Stepwise edits to a nanobody against an archaeal DUF3168 domain-containing protein

The surface covered by the nanobody (VHH) lay mainly on the β-strands of the target, an archaeal DUF3168 domain-containing protein, with a loop at one side. It mixed hydrophobic patches with charged side chains, many of them acidic. All structures and binding effects described here were inferred by computation, not observed in experiments.

Target sequence: MGFYEVYKGFFEAFKTKMEEIEALKQVVLGERFKLAKLPLAIINPTETMISQEHIGSKLRLTVSFDVILVIRETEPEDWFENILTVMASVVDKVLQDRTVNEKCKDIIPVRFMPGEVRFADKMYYGGLIEFRALIFYSP

Starting binder sequence: QVQLQESGGGLVQAGGSLRLSCAASGNTGSISGLGWYRQAPGKEREFVAAIYRNGVEVYADSVKGRFTISRDNAKNTVYLQMNSLKPEDTAVYYCASASQDYWGQGTQVTVSS

Structure prediction before any mutation:
């Protein structure tokens, strides 16, 4: 199995996991999308670090990516707990199966940042969760 | 390799505005987004805002409604417009890639009361 199939297989499995979250109405992977339904999760790969302990070892892929959550258009007060609940459900779902359907060795959330998201000239409540996944790869 | 260079920091009175710039050079096609972080004396570095290649902007709750991030793709430059500044915004502001693997050297912002 080549590098592309391993890399893509992980993100497709992660997307499928996110689609199982009842609170999310749309999940997108990659850079191009239309906002159709909220709450939306956007999976943005950022970097993959490649290392090995010794020459001849399996390659260690540290796959970093951001999940940007767009939950609702901004309005005053009273729903911050709802934002946290949706964001936490993403973390909880990932931690229920840290192998992401056997596509990685382990995955951890490394940042959990509630906040505001702007897209298409509108402001939304939501935030960002950064994940880091460990994959061992032998070509 | 990506190099990031901040500019636009300075001294401003509370209620004032500043605009920070972050010019990116090198292999900029390899980064999915650019953002701003800040570090006040005695505090940990914190996220401020980021803008991703797909046009999505993310803001920390502490700066909502006051700060705006924007991008000029022709110049490979990201801007942070900071309005309604408070003394609590006093910090060194750093530009960084979304992966946080590339960092600028920082620019000082001081907001006097």
């Amino acid at each position: 199995m080549g590098f592309y199939e391993v890399y893509k297989g992980f993100f497709e499995a992660f997307k499928t996991k996110m689609e199982e979250i009842e609170a999310l109405k749309q999940v997108v992977l990659g850079e191009r999308f239309k906002l159709a339904k909220l709450p939306l999760a956007i999976i943005n790969p950022t970097e993959t670090m490649i290392s090995q302990e010794h020459i001849g070892s399996k390659l260690r892929l540290t796959v970093s990516f951001d999940v940007i959550l767009v939950i609702r258009e901004t309005e005053p007060e009273d729903w911050f707990e709802n934002i946290l609940t949706v964001m936490a459900s993403v973390v909880d779902k990932v931690l229920q199966d840290r192998t992401v359907n056997e596509k990685c060795k382990d995955i951890i959330p490394v940042r959990f940042m509630p906040g505001e998201v702007r897209f298409a000239d509108k402001m939304y409540y939501g935030g960002l969760i950064e994940f880091r996944a460990l994959i061992f790869y032998s070509p | 390799q990506v190099q990031l260079q901040e500019s636009g920091g300075g001294l401003v009175q509370a209620g004032g505005s500043l605009r920070l710039s972050c010019a990116a050079s090198g292999n900029t096609g390899s980064i999915s987004g650019l953002g701003w972080y800040r570090q006040a004396p005695g505090k940990e570095r914190e996220f401020v805002a980021a803008i991703y290649r797909n046009g999505v902007e993310v803001y920390a709750d502490s700066v909502k409604g006051r700060f705006t991030i924007s991008r000029d793709n022709a110049k490979n430059t990201v801007y942070l417009q900071m309005n309604s500044l408070k003394p609590e915004d006093t910090a060194v502001y750093y530009c960084a890639s979304a992966s946080q693997d590339y960092w600028g050297q920082g620019t000082q912002v001081t907001v006097s009361s």

Residues were numbered sequentially along each chain, without an antibody numbering scheme. In the starting model, the binder's CDR2 reached target E31, D66, I68 and the strand carrying E116 and R118. CDR3 lay against target T46, E47, R111 and E130, while framework residues Y37 and F47 met target R111 and M113, respectively. Each step edited the best binder so far, called the parent sequence, and was compared with it.

In step 1, the variant combining S32→A in CDR1 with R53→N and N54→L in CDR2 was annotated as strongly affinity-lowering in the prediction. Binder S32 had only grazed target P45 and T46, whereas R53 and N54 had both rested on target E31, with R53 forming a salt bridge. The variant could not be placed reliably on the target. Losing polar partners for an acidic residue may have contributed, but no edit could be singled out, and none was kept.

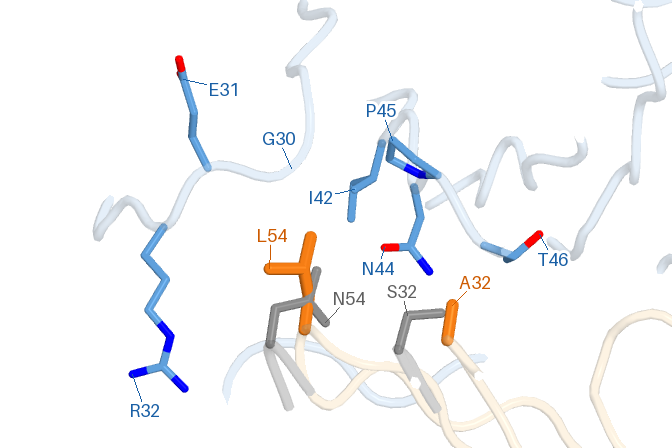
Binder edits N54→L and S32→A, with old side chains in gray, new ones in orange and target residues, including E31, N44, P45 and T46, in blue. In every panel, a dashed line is a polar contact in that particular model; the text counts only contacts that most of the models share.

Step 2 combined V58→I and Y59→F in CDR2 with D101→Y in CDR3; predicted target binding was enhanced. Binder V58 had touched target I68, and the larger isoleucine instead reached target M113, V117, G127 and L128. Binder F59 kept the backbone hydrogen bond to target E116 and added packing against target M123. At position 101, an aspartate close to the like-charged target E47 gave way to a tyrosine lying on target M49. Better hydrophobic coverage and less repulsion plausibly outweighed lost contacts, including the salt bridge from binder R53, although the edits were not separated. This variant became the parent sequence.

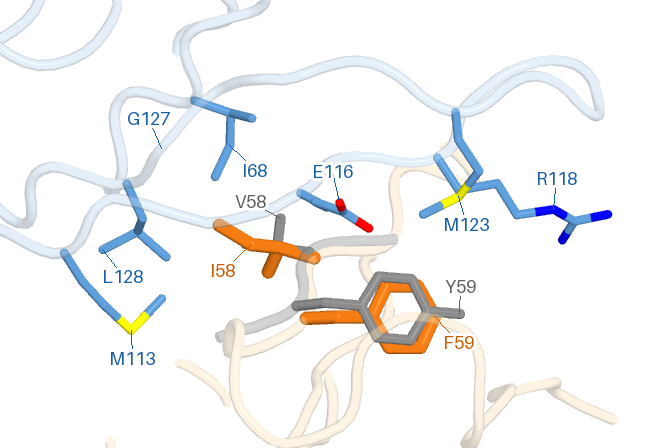
Binder edits V58→I and Y59→F, shown with target I68, M113, E116, M123, G127 and L128.

With S30→R in CDR1, at step 3, binding was expected to stay about level with the parent sequence. The serine had barely reached target E47, and the arginine only brushed target T46, E47 and T48. No salt bridge formed, suggesting that a positive charge was of little use at this fringe. The edit was not retained.

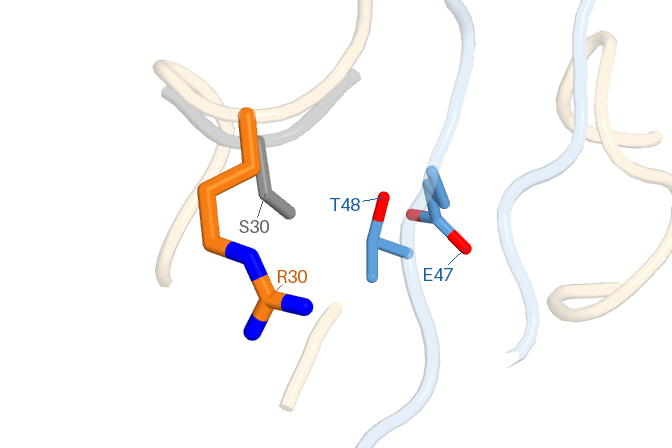
Binder edit S30→R, shown with target E47 and T48.

In step 4, the CDR2 variant N54→Y was predicted to be affinity-lowering. The asparagine had hydrogen-bonded to target N44. The tyrosine instead lay against target G30 in the loop and bonded to its backbone, while binder I58 lost contact with target G127. Despite gains elsewhere, including a bond from binder S32 to target N44, the compact amide appeared to suit this site better than a bulky ring. N54 stayed.

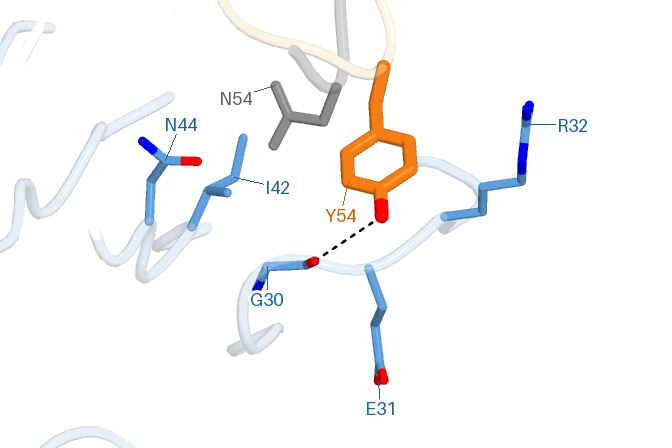
Binder edit N54→Y, shown with target G30, E31 and N44.

Step 5 introduced S99→G in CDR3; modelled binding was enhanced. The serine had touched and hydrogen-bonded to target E47, whereas the glycine bonded to it through the backbone. Binder S97 and the Q100 backbone also gained bonds to that glutamate, and I58 gained packing on target I68, though V56 lost it and K64 lost a salt bridge to target E116. Removing the side chain probably let CDR3 settle around the acidic group. G99 entered the parent sequence.

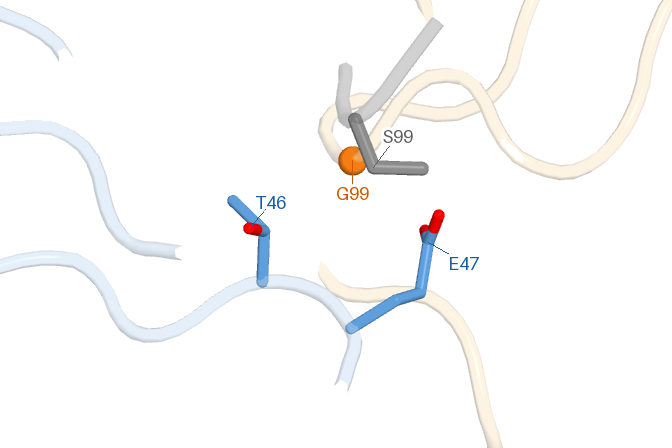
Binder edit S99→G, shown with target T46 and E47.

Once V56→L was made in CDR2, at step 6, binding was expected to fall sharply. The valine had packed against target F33 and F119. The leucine kept these and added target I42 and I68, but binder I58 lost its own contact with I68. The longer side chain may have crowded its neighbor, although the contacts did not account for so large a drop. V56 was retained.

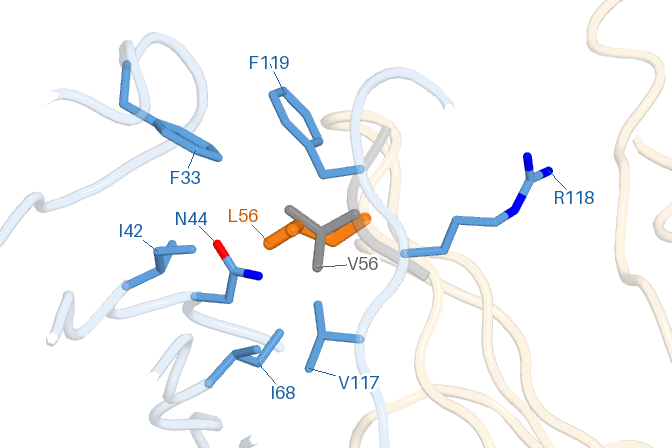
Binder edit V56→L, shown with target F33, I42, I68 and F119.

In step 7, the variant carrying S32→D, R53→G and I58→K was predicted to be strongly affinity-lowering. Binder S32 had bonded to the backbone of target P45, R53 had no stable contact, and I58 had covered target I68, M113, V117, G127 and L128. No dependable binding orientation emerged. A lysine on that hydrophobic patch and an aspartate near an acidic surface were both plausible liabilities, but their effects were not separated. The parent sequence was unchanged.

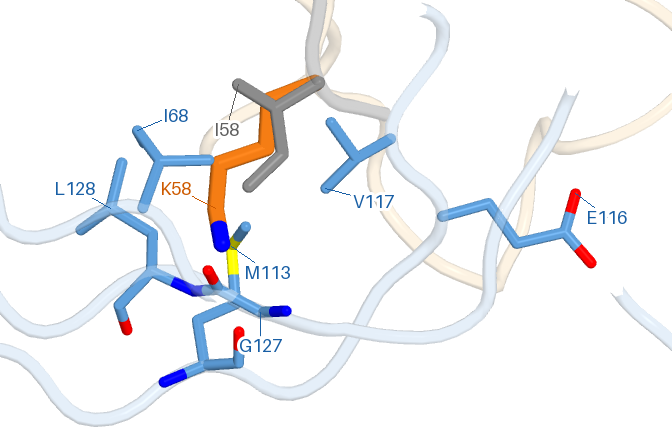
Binder edit I58→K, laid onto the earlier design's pose, with target I68, M113, V117, G127 and L128.

Step 8 placed A98→I, G99→D and Y101→H together in CDR3; computed binding was greatly diminished. Binder A98 had packed on target T46, which the isoleucine only skimmed. D99 replaced a backbone bond to target E47 with a nearby like charge, and H101 bonded to E47 but lacked the tyrosine's packing on target M49. Hydrogen bonds from binder S32, N54 and S97 also disappeared. Repulsion and crowding were likely contributors, with no single edit established as the cause. All were discarded.

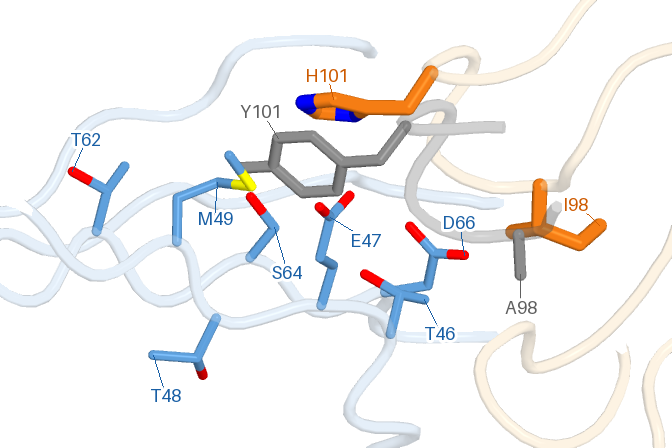
Binder edits Y101→H and A98→I, shown with target T46, E47, M49 and D66.

With N54→S, I58→Y and S97→R together, at step 9, binding was expected to decrease markedly. Binder S54 lacked the asparagine's bond to target N44, and R97 in CDR3 made no lasting contact where the serine had bonded to target E47. Y58 bonded to the backbone of target M113 and P114 but gave up the isoleucine's packing on target I68 and V117. Binder G99 and Q100 also lost bonds to target E47 and E130, respectively. The new contacts apparently could not offset this spread of losses, and the variant was dropped.

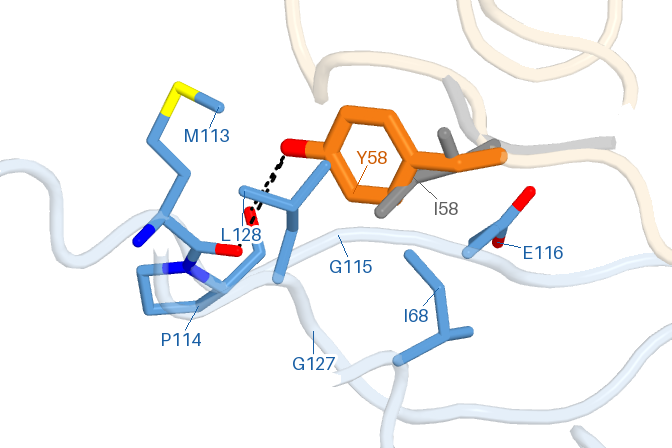
Binder edit I58→Y, shown with target I68, M113, P114, G115 and L128.

In step 10, the CDR1 variant S32→G was annotated as affinity-enhancing in the prediction. The serine's bond to the backbone of target P45 was replaced by a backbone-to-backbone bond with target T46. Binder I31 came to rest on target E47, and K64 regained its salt bridge with target E116. Glycine probably allowed the main chain to approach the target strand more closely. G32 was carried forward.

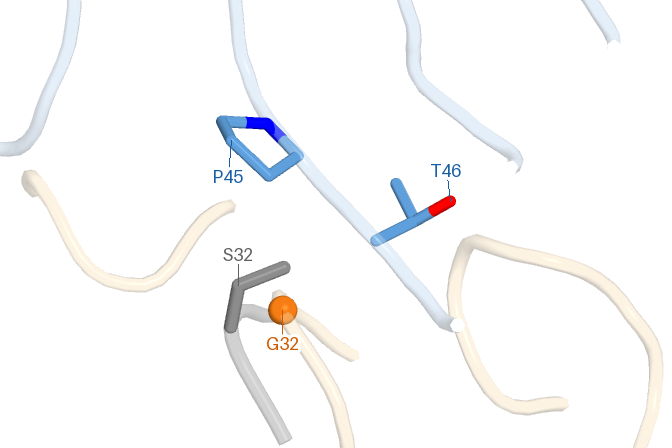
Binder edit S32→G, shown with target P45 and T46.

Step 11 introduced A98→R in CDR3; predicted binding was essentially preserved. The arginine kept the alanine's packing on target T46 and added salt bridges to target D66 and E130. However, binder Y37 and Y101 lost hydrogen bonds to target R111 and S64, respectively, and V56 left target I42. These losses, perhaps with the cost of removing water from charged groups, seemed to cancel the gains. The parent sequence kept A98.

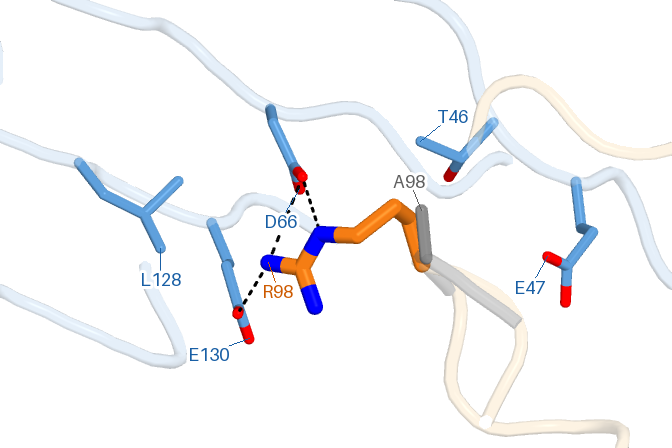
Binder edit A98→R, shown with target T46, D66 and E130.

Once Y52→H was made in CDR2, at step 12, binding was expected to weaken greatly. Like the tyrosine, the histidine packed on target N44, D66 and I68 and hydrogen-bonded to D66, so its own contacts did not explain the result. Binder V56 and I58 lost packing on target I42 and M113, respectively, hinting that the larger ring helped position CDR2. The edit was not kept.

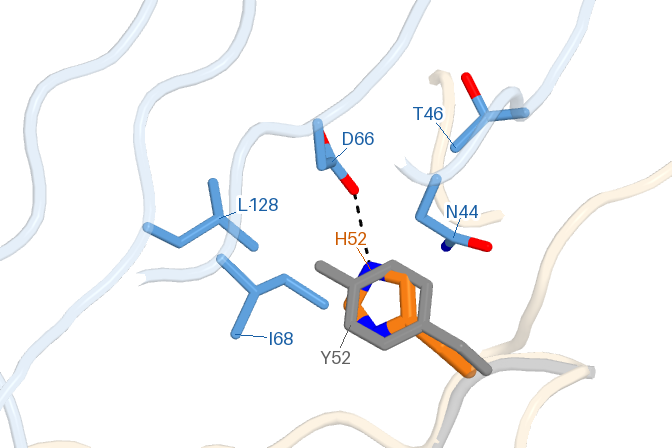
Binder edit Y52→H, shown with target N44, D66 and I68.

In step 13, variant I58→R was predicted to be strongly affinity-lowering. The isoleucine had covered target I68, M113, G127 and L128. The arginine lay on target M113, V117 and L128 without a salt bridge, and the hydrogen bonds from binder G32 to target T46 and from Y37 to target R111 were lost. An unpaired charge probably suited this hydrophobic patch poorly, consistent with the lysine-containing variant of step 7. I58 remained.

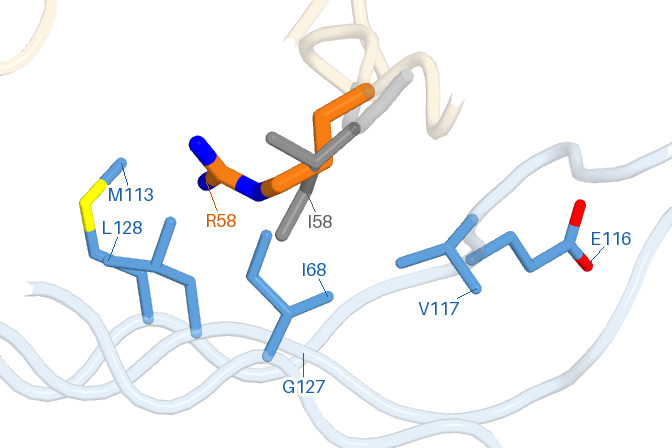
Binder edit I58→R, shown with target I68, M113, V117, G127 and L128.

Step 14 introduced G99→L in CDR3; modelled binding was severely diminished. The glycine had bonded to target E47 through its backbone, and with leucine no credible complex was obtained. Together with the serine and aspartate variants, this suggested that the position had little room for a side chain or needed glycine's flexibility. G99 was retained.

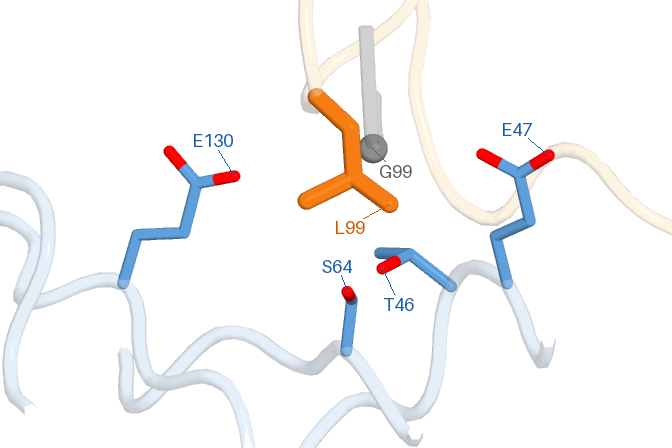
Binder edit G99→L, shown with target T46, E47, S64 and E130.

With S30→T, G32→S and F59→L together, at step 15, binding was expected to drop steeply. Binder T30 stayed peripheral, as the serine had been, and L59 kept the backbone bond to target E116. S32 traded the bond with target T46 for one to the backbone of target P45, while V56 and I58 lost packing on target I42 and M113, respectively. Reversing step 10 probably contributed, but the other edits could not be excluded. The parent sequence stood.

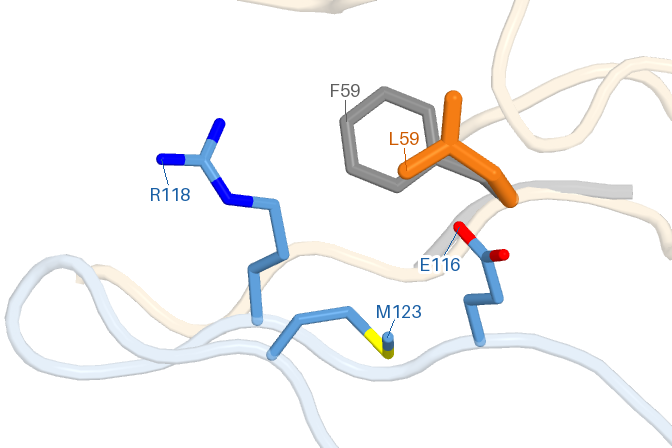
Binder edit F59→L, shown with target E116, R118 and M123.

The best design was that of step 10, carrying S32→G, V58→I, Y59→F, S99→G and D101→Y. It was predicted to bind far better than the starting binder, through a confidently modelled interface.

Final binder sequence: QVQLQESGGGLVQAGGSLRLSCAASGNTGSIGGLGWYRQAPGKEREFVAAIYRNGVEIFADSVKGRFTISRDNAKNTVYLQMNSLKPEDTAVYYCASAGQYYWGQGTQVTVSS

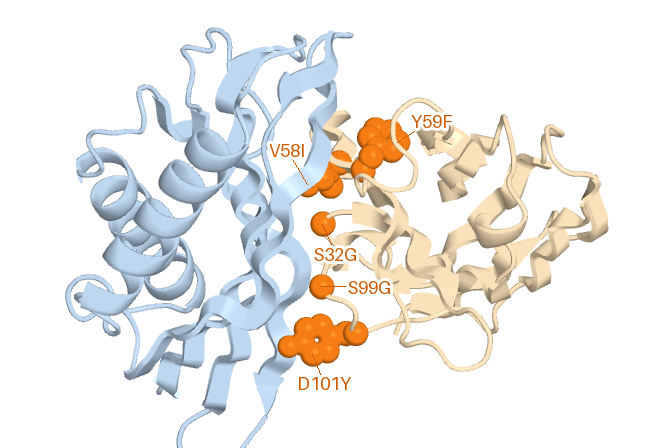
The final complex, with the target in pale blue, the binder in pale orange and side chains differing from the start as orange spheres.

Overall, the predictions favored a binder that brought its backbone close to the target strands. Glycines at binder positions 32 and 99 suited target T46 and E47, with S97 and the backbone of positions 99 to 101 bonding to that glutamate. Binder E57 and F59 paired through their backbones with target R118 and E116. The hydrophobic patch around target I68, M113 and L128 was best served by isoleucine at binder position 58, alongside a compact valine at 56 and a tyrosine at 52 that also bonded to target D66. A small amide at binder position 54 suited target N44, and tyrosine at 101, adopted only alongside other edits, covered target M49. Binder Y37, R53, K64 and Q100 supplied polar contacts to target R111, E31, E116 and E130, respectively.

The predictions disfavored charge at binder position 58, larger side chains at 32, 54, 56 and 99, and histidine in place of Y52. Acidic residues near target E47 also appeared unfavorable, though they were only changed in combination. Arginine at binder position 30 or 98 brought no clear predicted gain, even where it formed salt bridges.